User: How does this starting antibody Fv sit on its target, an HTH LytTR-type domain-containing protein from an unclassified Sphingomonas?

Target: MDFWVPYRGSVIRLATDRIERIEAERDYIRIIGEGRSYLLRATLGDMESRLASQSFVRIHRSTVIDLTRIKGMRHVGAGAWVVIDADDTERPVGRNYLSGIRHRLRL

Starting design: VH: EVQLLESGGGLVQPGGSLRLSCAASGFEFLLFEMSWVRQAPGKGLEWVSAISQRGGSIYYADSVKGRFTISRDNSKNTLYLQMNSLRAEDTAVYYCARGVFFFNFFLGLWGRGTLVTVSS VL: QSVLTQPPSVSAAPGQKVTISCSGSSSNIGKNSVSWYQQLPGTAPKLLIYDDSQRASGIPDRFSGSKSGTSATLGITGLQTGDEADYYCGTWDSSSNSGVFGGGTKLTVL

Modelled complex:
Amino acid sequence: MDFWVPYRGSVIRLATDRIERIEAERDYIRIIGEGRSYLLRATLGDMESRLASQSFVRIHRSTVIDLTRIKGMRHVGAGAWVVIDADDTERPVGRNYLSGIRHRLRL
Amino acid sequence: EVQLLESGGGLVQPGGSLRLSCAASGFEFLLFEMSWVRQAPGKGLEWVSAISQRGGSIYYADSVKGRFTISRDNSKNTLYLQMNSLRAEDTAVYYCARGVFFFNFFLGLWGRGTLVTVSS
Amino acid sequence: QSVLTQPPSVSAAPGQKVTISCSGSSSNIGKNSVSWYQQLPGTAPKLLIYDDSQRASGIPDRFSGSKSGTSATLGITGLQTGDEADYYCGTWDSSSNSGVFGGGTKLTVL
């Protein structure tokens, strides 16, 4: 699956295998991959649905990530969890999203 | 049904080569780290190698570095172990095992194993 | 790099409790989560405990796991003759970038 996204006055094709994560920004989403980001008018839920057959999962109300790029998950106390991204960035897992991640990973 | 099935074991002379396969079914193979674990007759478990979901990270036990190559074909749901320059101490049952993440290392699903015998 | 140390054997009567220790280092157990495996005679290993203390699906609550510092412990209560097996601890060793297992513990139920 590919997306056509605006970039510097043009429209370019973005392949899903180059996407690292997607973050919500008000009425827009930011698609992030390979040192670039692209702003697209869409909802995070819409993108989650379009990517459901791929390795992407929603980890937070504002974040969808590619599970194949995650090094691990860590409990940070009081029932809170993070995922550890490929660059060692720790990203919060929303309380309502932990069970979906565990289901996808057969846990 | 969720399963892993190893094949390719057998009798081989020292210095020979053998390729093991592990067919995965019943789960999303791409989402999981995969490992090979071996067990010599009457001995304990020895981790051999692991490969990340897309093959971007590959690790080997020191005992097999330079001789064994792990790979995966996600389009065929198959894990491989190419074993070259085999030695008598490589004689073992080889298990295919499914992990999740390197930092959360555990092996939740195991195959039945395939026997490799290295003998003159 | 570090070998995880387990007692070679433990034994107890049916209905009793045993613990199996697993001793490692700061680069493995001290840093990374521990898992435990049961291997019944002639069979492949089976995951019992992951992430230090979480029981795998279908594992009864008489199996428990814990971790303190660089050591982990598997507890088995209400011993049954069917628990007679080899038990292994496992973890990741961050200094060698390797999976590591303990040497195994043979449980005898007498």

Advisor: The structures and binding effects here are computed, so treat them as plausible estimates rather than measurements. HC and LC mark the heavy and light chains, each numbered sequentially.

In CDR-H3, HC Phe101 lies against target Ile70 through Met73 and Leu105, while HC Phe103 and Asn104 hydrogen-bond to the backbone of the target's Lys71–Met73 strand. HC Phe32 and Val100 also meet target Leu105. Salt bridges join HC Glu28 to target Arg104 and HC Arg54 to target Asp66. Each step is compared with the template, the best design so far.

User: What does HC Leu31Ile do?

Advisor: It gives a predicted gain and enters the template. Both side chains at this CDR-H1 position rest on target Ser55 and Arg104. Elsewhere, HC Asn104 now meets target Gly72, and LC Tyr50 hydrogen-bonds to target Arg102. Branching closer to the backbone may subtly adjust how the antibody sits.

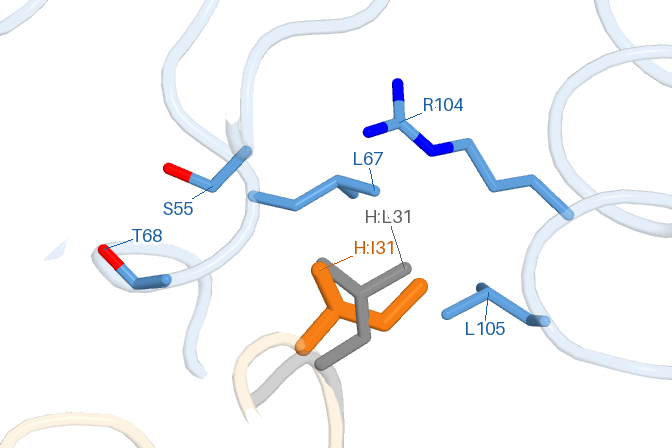
HC Leu31Ile near target Ser55 and Arg104, with the old side chain gray, the new one orange and target residues blue. Here and below, any dashes link polar atoms that lie close in one sampled model; only those that persist from model to model count as bonds in the text.

User: What about HC Gln53Ser + Asn104Ile?

Advisor: The pair is predicted to bind far worse, with no reliable pose. In the template, HC Gln53 in CDR-H2 touches target Thr68, and HC Asn104 bonds to the backbone of target Met73. Serine has less reach and isoleucine's side chain cannot hydrogen-bond, so either could be responsible.

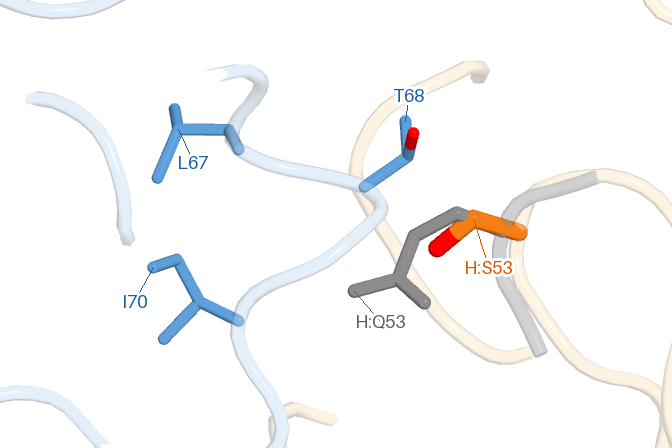
HC Gln53Ser beside target Leu67, Thr68 and Ile70.

User: And HC Phe102Tyr + Phe106His?

Advisor: The calculation strongly disfavors it. HC Phe102 only grazes target Lys71, whereas tyrosine lies against target Met73, Leu105 and Leu107. HC His106 keeps the contact with target Leu107. Despite other new contacts, HC Phe103 loses its backbone bond and packing with target Lys71, suggesting that the hold on this strand matters more than added contact.

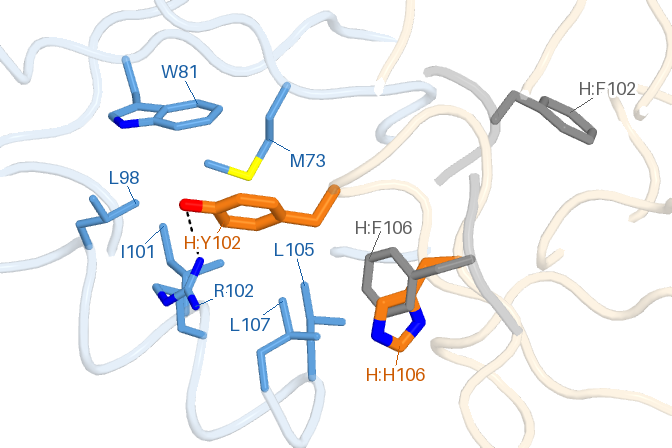
HC Phe102Tyr + Phe106His near target Met73, Leu105 and Leu107, with the old binder laid onto the new pose.

User: How does HC Phe103Leu + Asn104Glu fare?

Advisor: It brings a large predicted loss. Leucine still touches target Lys71 and Ile84 but lacks the backbone bond to Lys71. Glutamate hardly reaches target Met73, and the bond there disappears too. Losing both links to the strand probably explains the result, though the swaps' shares cannot be separated.

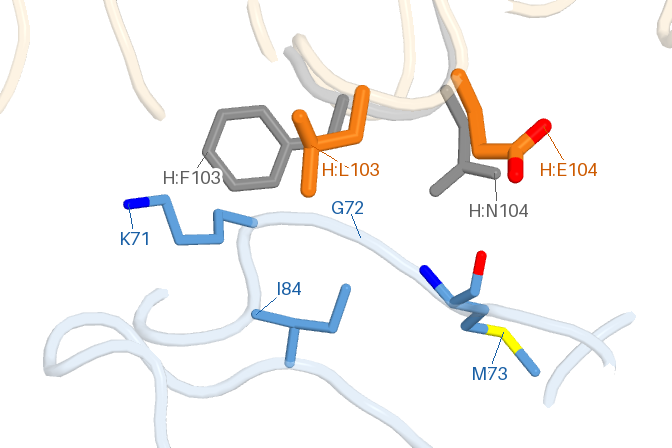
HC Phe103Leu + Asn104Glu with target Lys71, Gly72, Met73 and Ile84.

User: What happens with HC Phe102Glu?

Advisor: Predicted binding is much worse, and no dependable pose emerges. The phenylalanine only brushes target Lys71, so its contacts don't explain this. A charge may unsettle this largely hydrophobic loop in the current template.

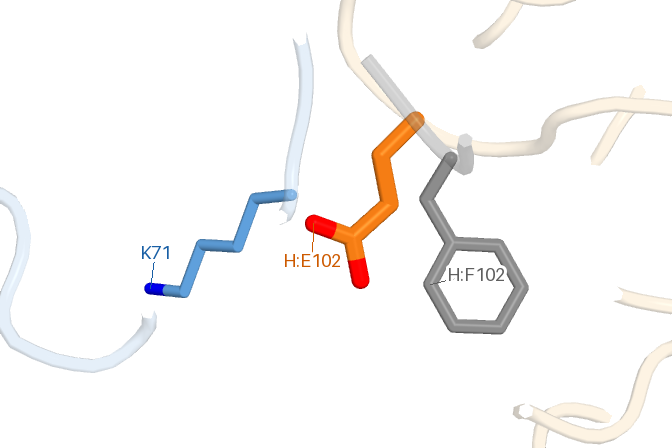
HC Phe102Glu near target Lys71, laid onto the template's pose.

User: And HC Val100Pro?

Advisor: This swap is predicted to be highly deleterious, leaving the pose uncertain. Valine sits against target Leu105. Proline restricts the backbone and removes its amide hydrogen, which could distort CDR-H3.

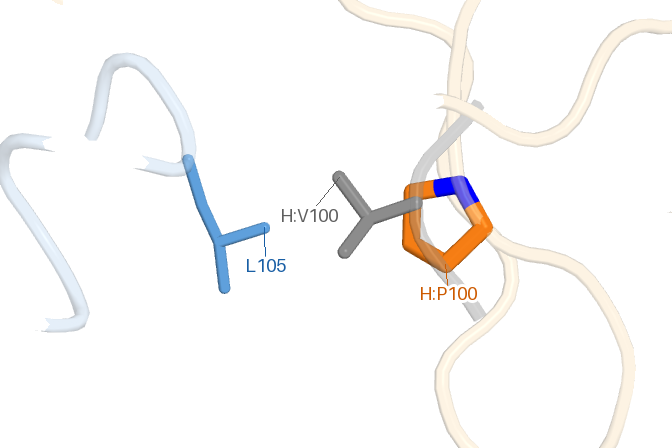
HC Val100Pro near target Leu105, laid onto the template's pose.

User: What comes of HC Phe101Lys + Asn104Leu?

Advisor: A large predicted loss, with no trustworthy placement. Lysine puts a charge where the ring covers target Ile70, Met73 and Leu105, and leucine cannot reproduce asparagine's side-chain bond to the target Met73 backbone. Either change might be enough.

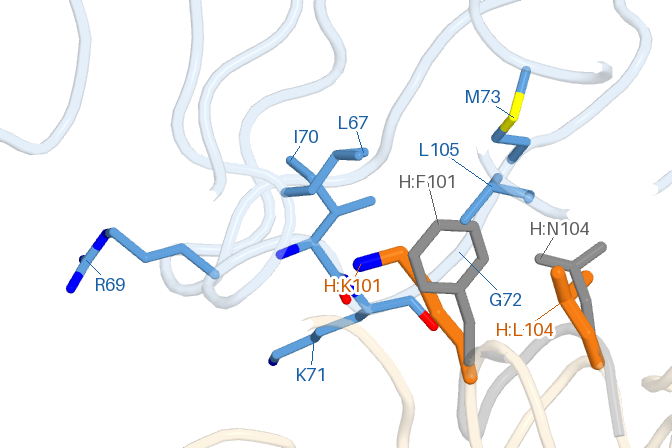
HC Phe101Lys + Asn104Leu near target Ile70, Met73 and Leu105, laid onto the template's pose.

User: What about HC Phe101Met?

Advisor: It is strongly disfavored by the calculation. Methionine keeps the contacts along target Ile70 through Met73 but misses Leu105, and HC Arg98 comes away from target Arg106. Hydrophobicity alone seems insufficient: a broad ring may be needed to span the target's strand and helix.

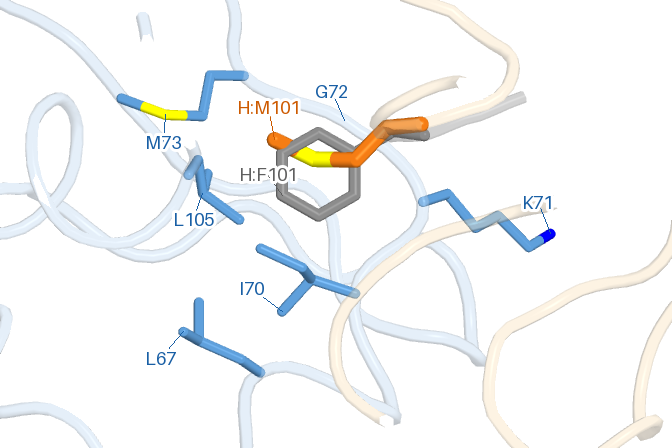
HC Phe101Met with target Ile70 through Met73 and Leu105.

User: And HC Phe102Asp?

Advisor: It is predicted to bind far worse, without a settled pose. As with glutamate, losing a faint touch on target Lys71 explains little. This template appears to tolerate an acid here poorly.

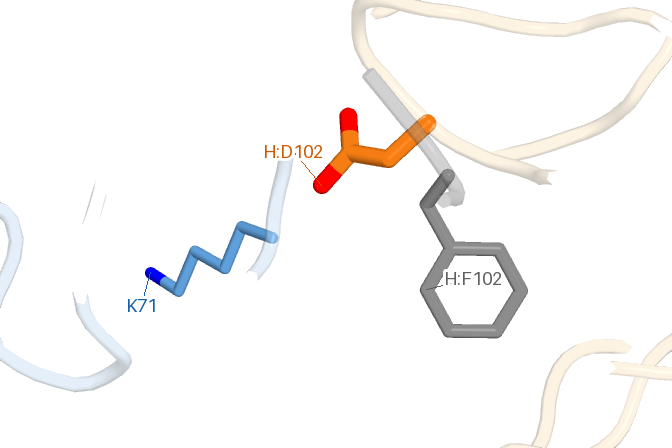
HC Phe102Asp near target Lys71, laid onto the template's pose.

User: How does HC Glu33Val do?

Advisor: The calculation favors it, and it joins the template. Neither residue at this CDR-H1 position makes steady contact with the target. However, HC Gln53 gains hydrogen bonds to the backbone of target Leu67 and Ile70, and HC Phe103 reaches target Gly72. The effect looks indirect, perhaps because removing the charge lets neighboring loops settle.

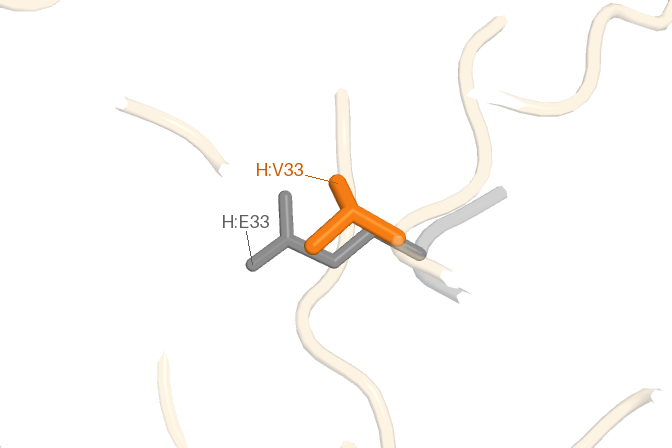
HC Glu33Val, with no target residue close enough to draw.

User: What does LC Ser96Leu change?

Advisor: It is predicted to be neutral, so the template stays. This CDR-L3 position has no lasting target contact either way, leaving the larger side chain little to offer. HC Phe103 loses its touch on target Gly72, apparently at little cost.

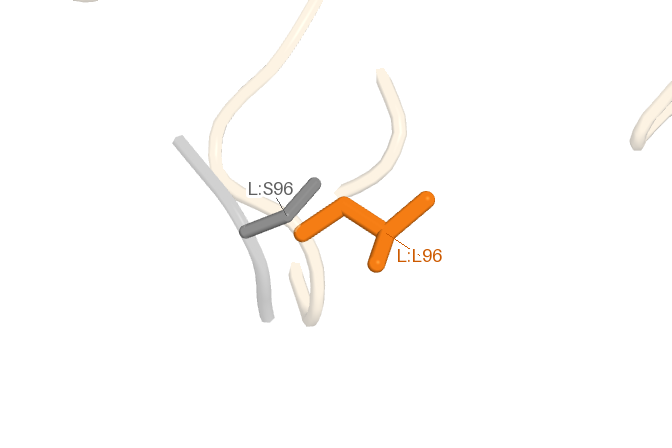
LC Ser96Leu, with no target residue near enough to show.

User: And HC Phe103Lys?

Advisor: Predicted binding is about the same, and the swap is not kept. Lysine preserves the backbone bond to target Lys71 and the packing against Lys71 and Ile84, though not Gly72. HC Ile31 gains target Leu67, while LC Asp51 loses a salt bridge to target Arg102. The backbone bond may matter more here than the ring, with lysine's long carbon chain supplying enough packing.

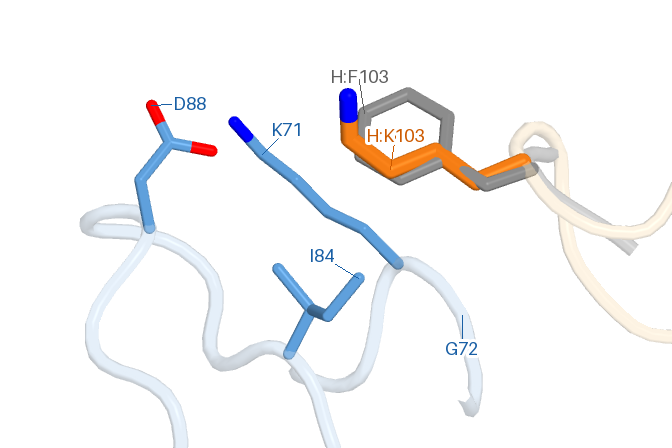
HC Phe103Lys with target Lys71, Gly72, Ile84 and Asp88.

User: What about HC Ile31Phe + Arg54Thr?

Advisor: This step is a predicted loss. Phenylalanine keeps target Ser55 but trades Arg104 for Gln54 and Leu67, and the salt bridge from HC Glu28 to target Arg104 goes. Threonine only skims target Thr68, giving up arginine's salt bridge to target Asp66 and hydrogen bonds to Ser55 and Thr68. Both swaps plausibly contribute.

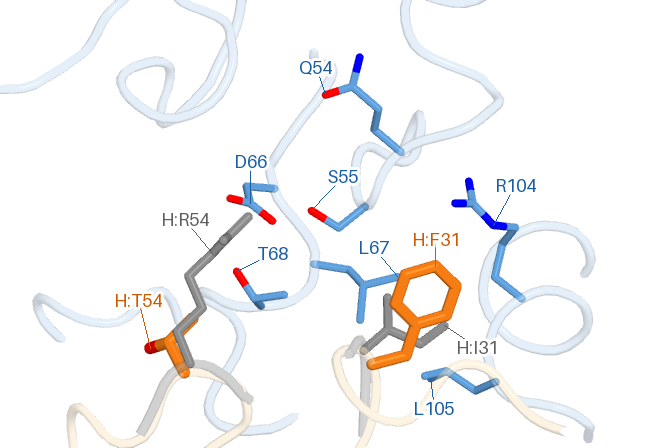
HC Ile31Phe + Arg54Thr among target Ser55, Asp66, Thr68 and Arg104.

User: How does HC Leu30Pro + Phe102Glu fare?

Advisor: It is predicted to be beneficial, and both swaps enter the template. Proline in CDR-H1 largely gives up leucine's contact with target Thr68. HC Phe102 by now has a backbone bond to target Lys71, which glutamate keeps while also packing against that lysine. HC Ile31 gains target Leu67, and HC Arg54 meets target Arg69 despite their like charges. The contacts of HC Phe103 with target Gly72 and LC Asp51 with target Arg102 are lost.

The same glutamate is strongly disfavored in the earlier template, so context evidently matters. HC Val33, Pro30 or both may let it settle beside the positive lysine, but neither swap in this pair can be credited alone.

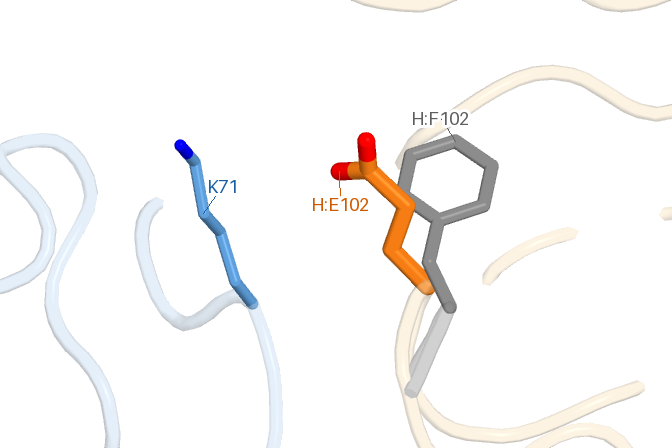
HC Phe102Glu beside target Lys71.

User: What happens with HC Gly26Glu?

Advisor: The calculation shows essentially no change, so glycine stays. This CDR-H1 position bonds to target Arg106 through its backbone, which either residue can do, and the acid adds no salt bridge.

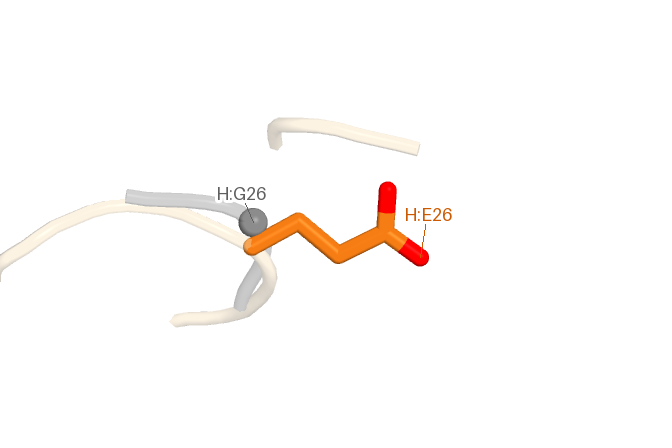
HC Gly26Glu, with no target residue close enough to draw.

User: And HC Arg98Ser?

Advisor: It is predicted to bind worse and is dropped. Arginine, at the base of CDR-H3, lies against target Arg106 despite their shared charge. Serine loses that contact, and the bond from HC Gly26 to target Arg106 goes too. New contacts from HC Phe32 to target Arg106 and HC Val100 to target Leu107 apparently don't compensate. Arginine's packing may outweigh the repulsion.

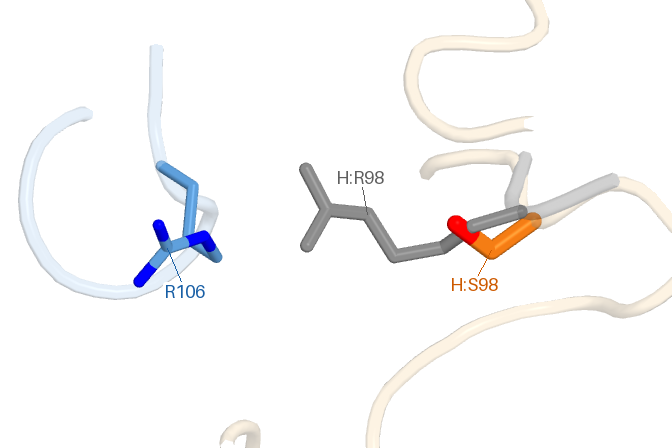
HC Arg98Ser beside target Arg106.

User: Which design comes out best overall?

Advisor: The one carrying HC Leu30Pro + Leu31Ile + Glu33Val + Phe102Glu. It is predicted to bind far better than the start, with a confidently modelled interface.

Final design: VH: EVQLLESGGGLVQPGGSLRLSCAASGFEFPIFVMSWVRQAPGKGLEWVSAISQRGGSIYYADSVKGRFTISRDNSKNTLYLQMNSLRAEDTAVYYCARGVFEFNFFLGLWGRGTLVTVSS VL: QSVLTQPPSVSAAPGQKVTISCSGSSSNIGKNSVSWYQQLPGTAPKLLIYDDSQRASGIPDRFSGSKSGTSATLGITGLQTGDEADYYCGTWDSSSNSGVFGGGTKLTVL

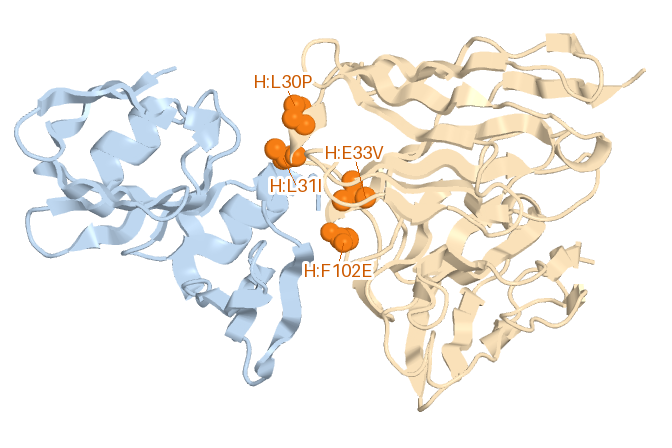
The whole final complex, with the target pale blue, the binder pale orange and side chains that differ from the start as orange spheres.

User: What does this target want from a binder?

Advisor: The predictions favor a CDR-H3 that hydrogen-bonds along the target's strand: the backbones of HC positions 102 and 103 to target Lys71, and HC Asn104 to target Met73. HC position 103 accepts phenylalanine or lysine, while glutamate at HC 102 is favored only alongside HC Pro30 and Val33. Next to these bonds, the modelled interface has a hydrophobic center, with the ring of HC Phe101 spanning strand and helix, HC Val100 and Phe32 on target Leu105, and HC Phe106 on target Leu107.

Around that center, the predictions favor long polar side chains: HC Glu28 for target Arg104, HC Gln53 for the backbone of target Leu67 and Ile70, HC Arg54 for target Asp66, and HC Arg98 against target Arg106. Support for HC Glu28, Gln53, Arg54 and Asn104 comes only from contacts or paired swaps. In CDR-H1, the branched hydrophobic HC Ile31 and Val33 are preferred.

The calculations argue against replacing the ring at HC 101, putting proline at HC 100, shortening HC Arg98 to serine, or giving up hydrogen bonds to the target's strand in exchange for extra packing.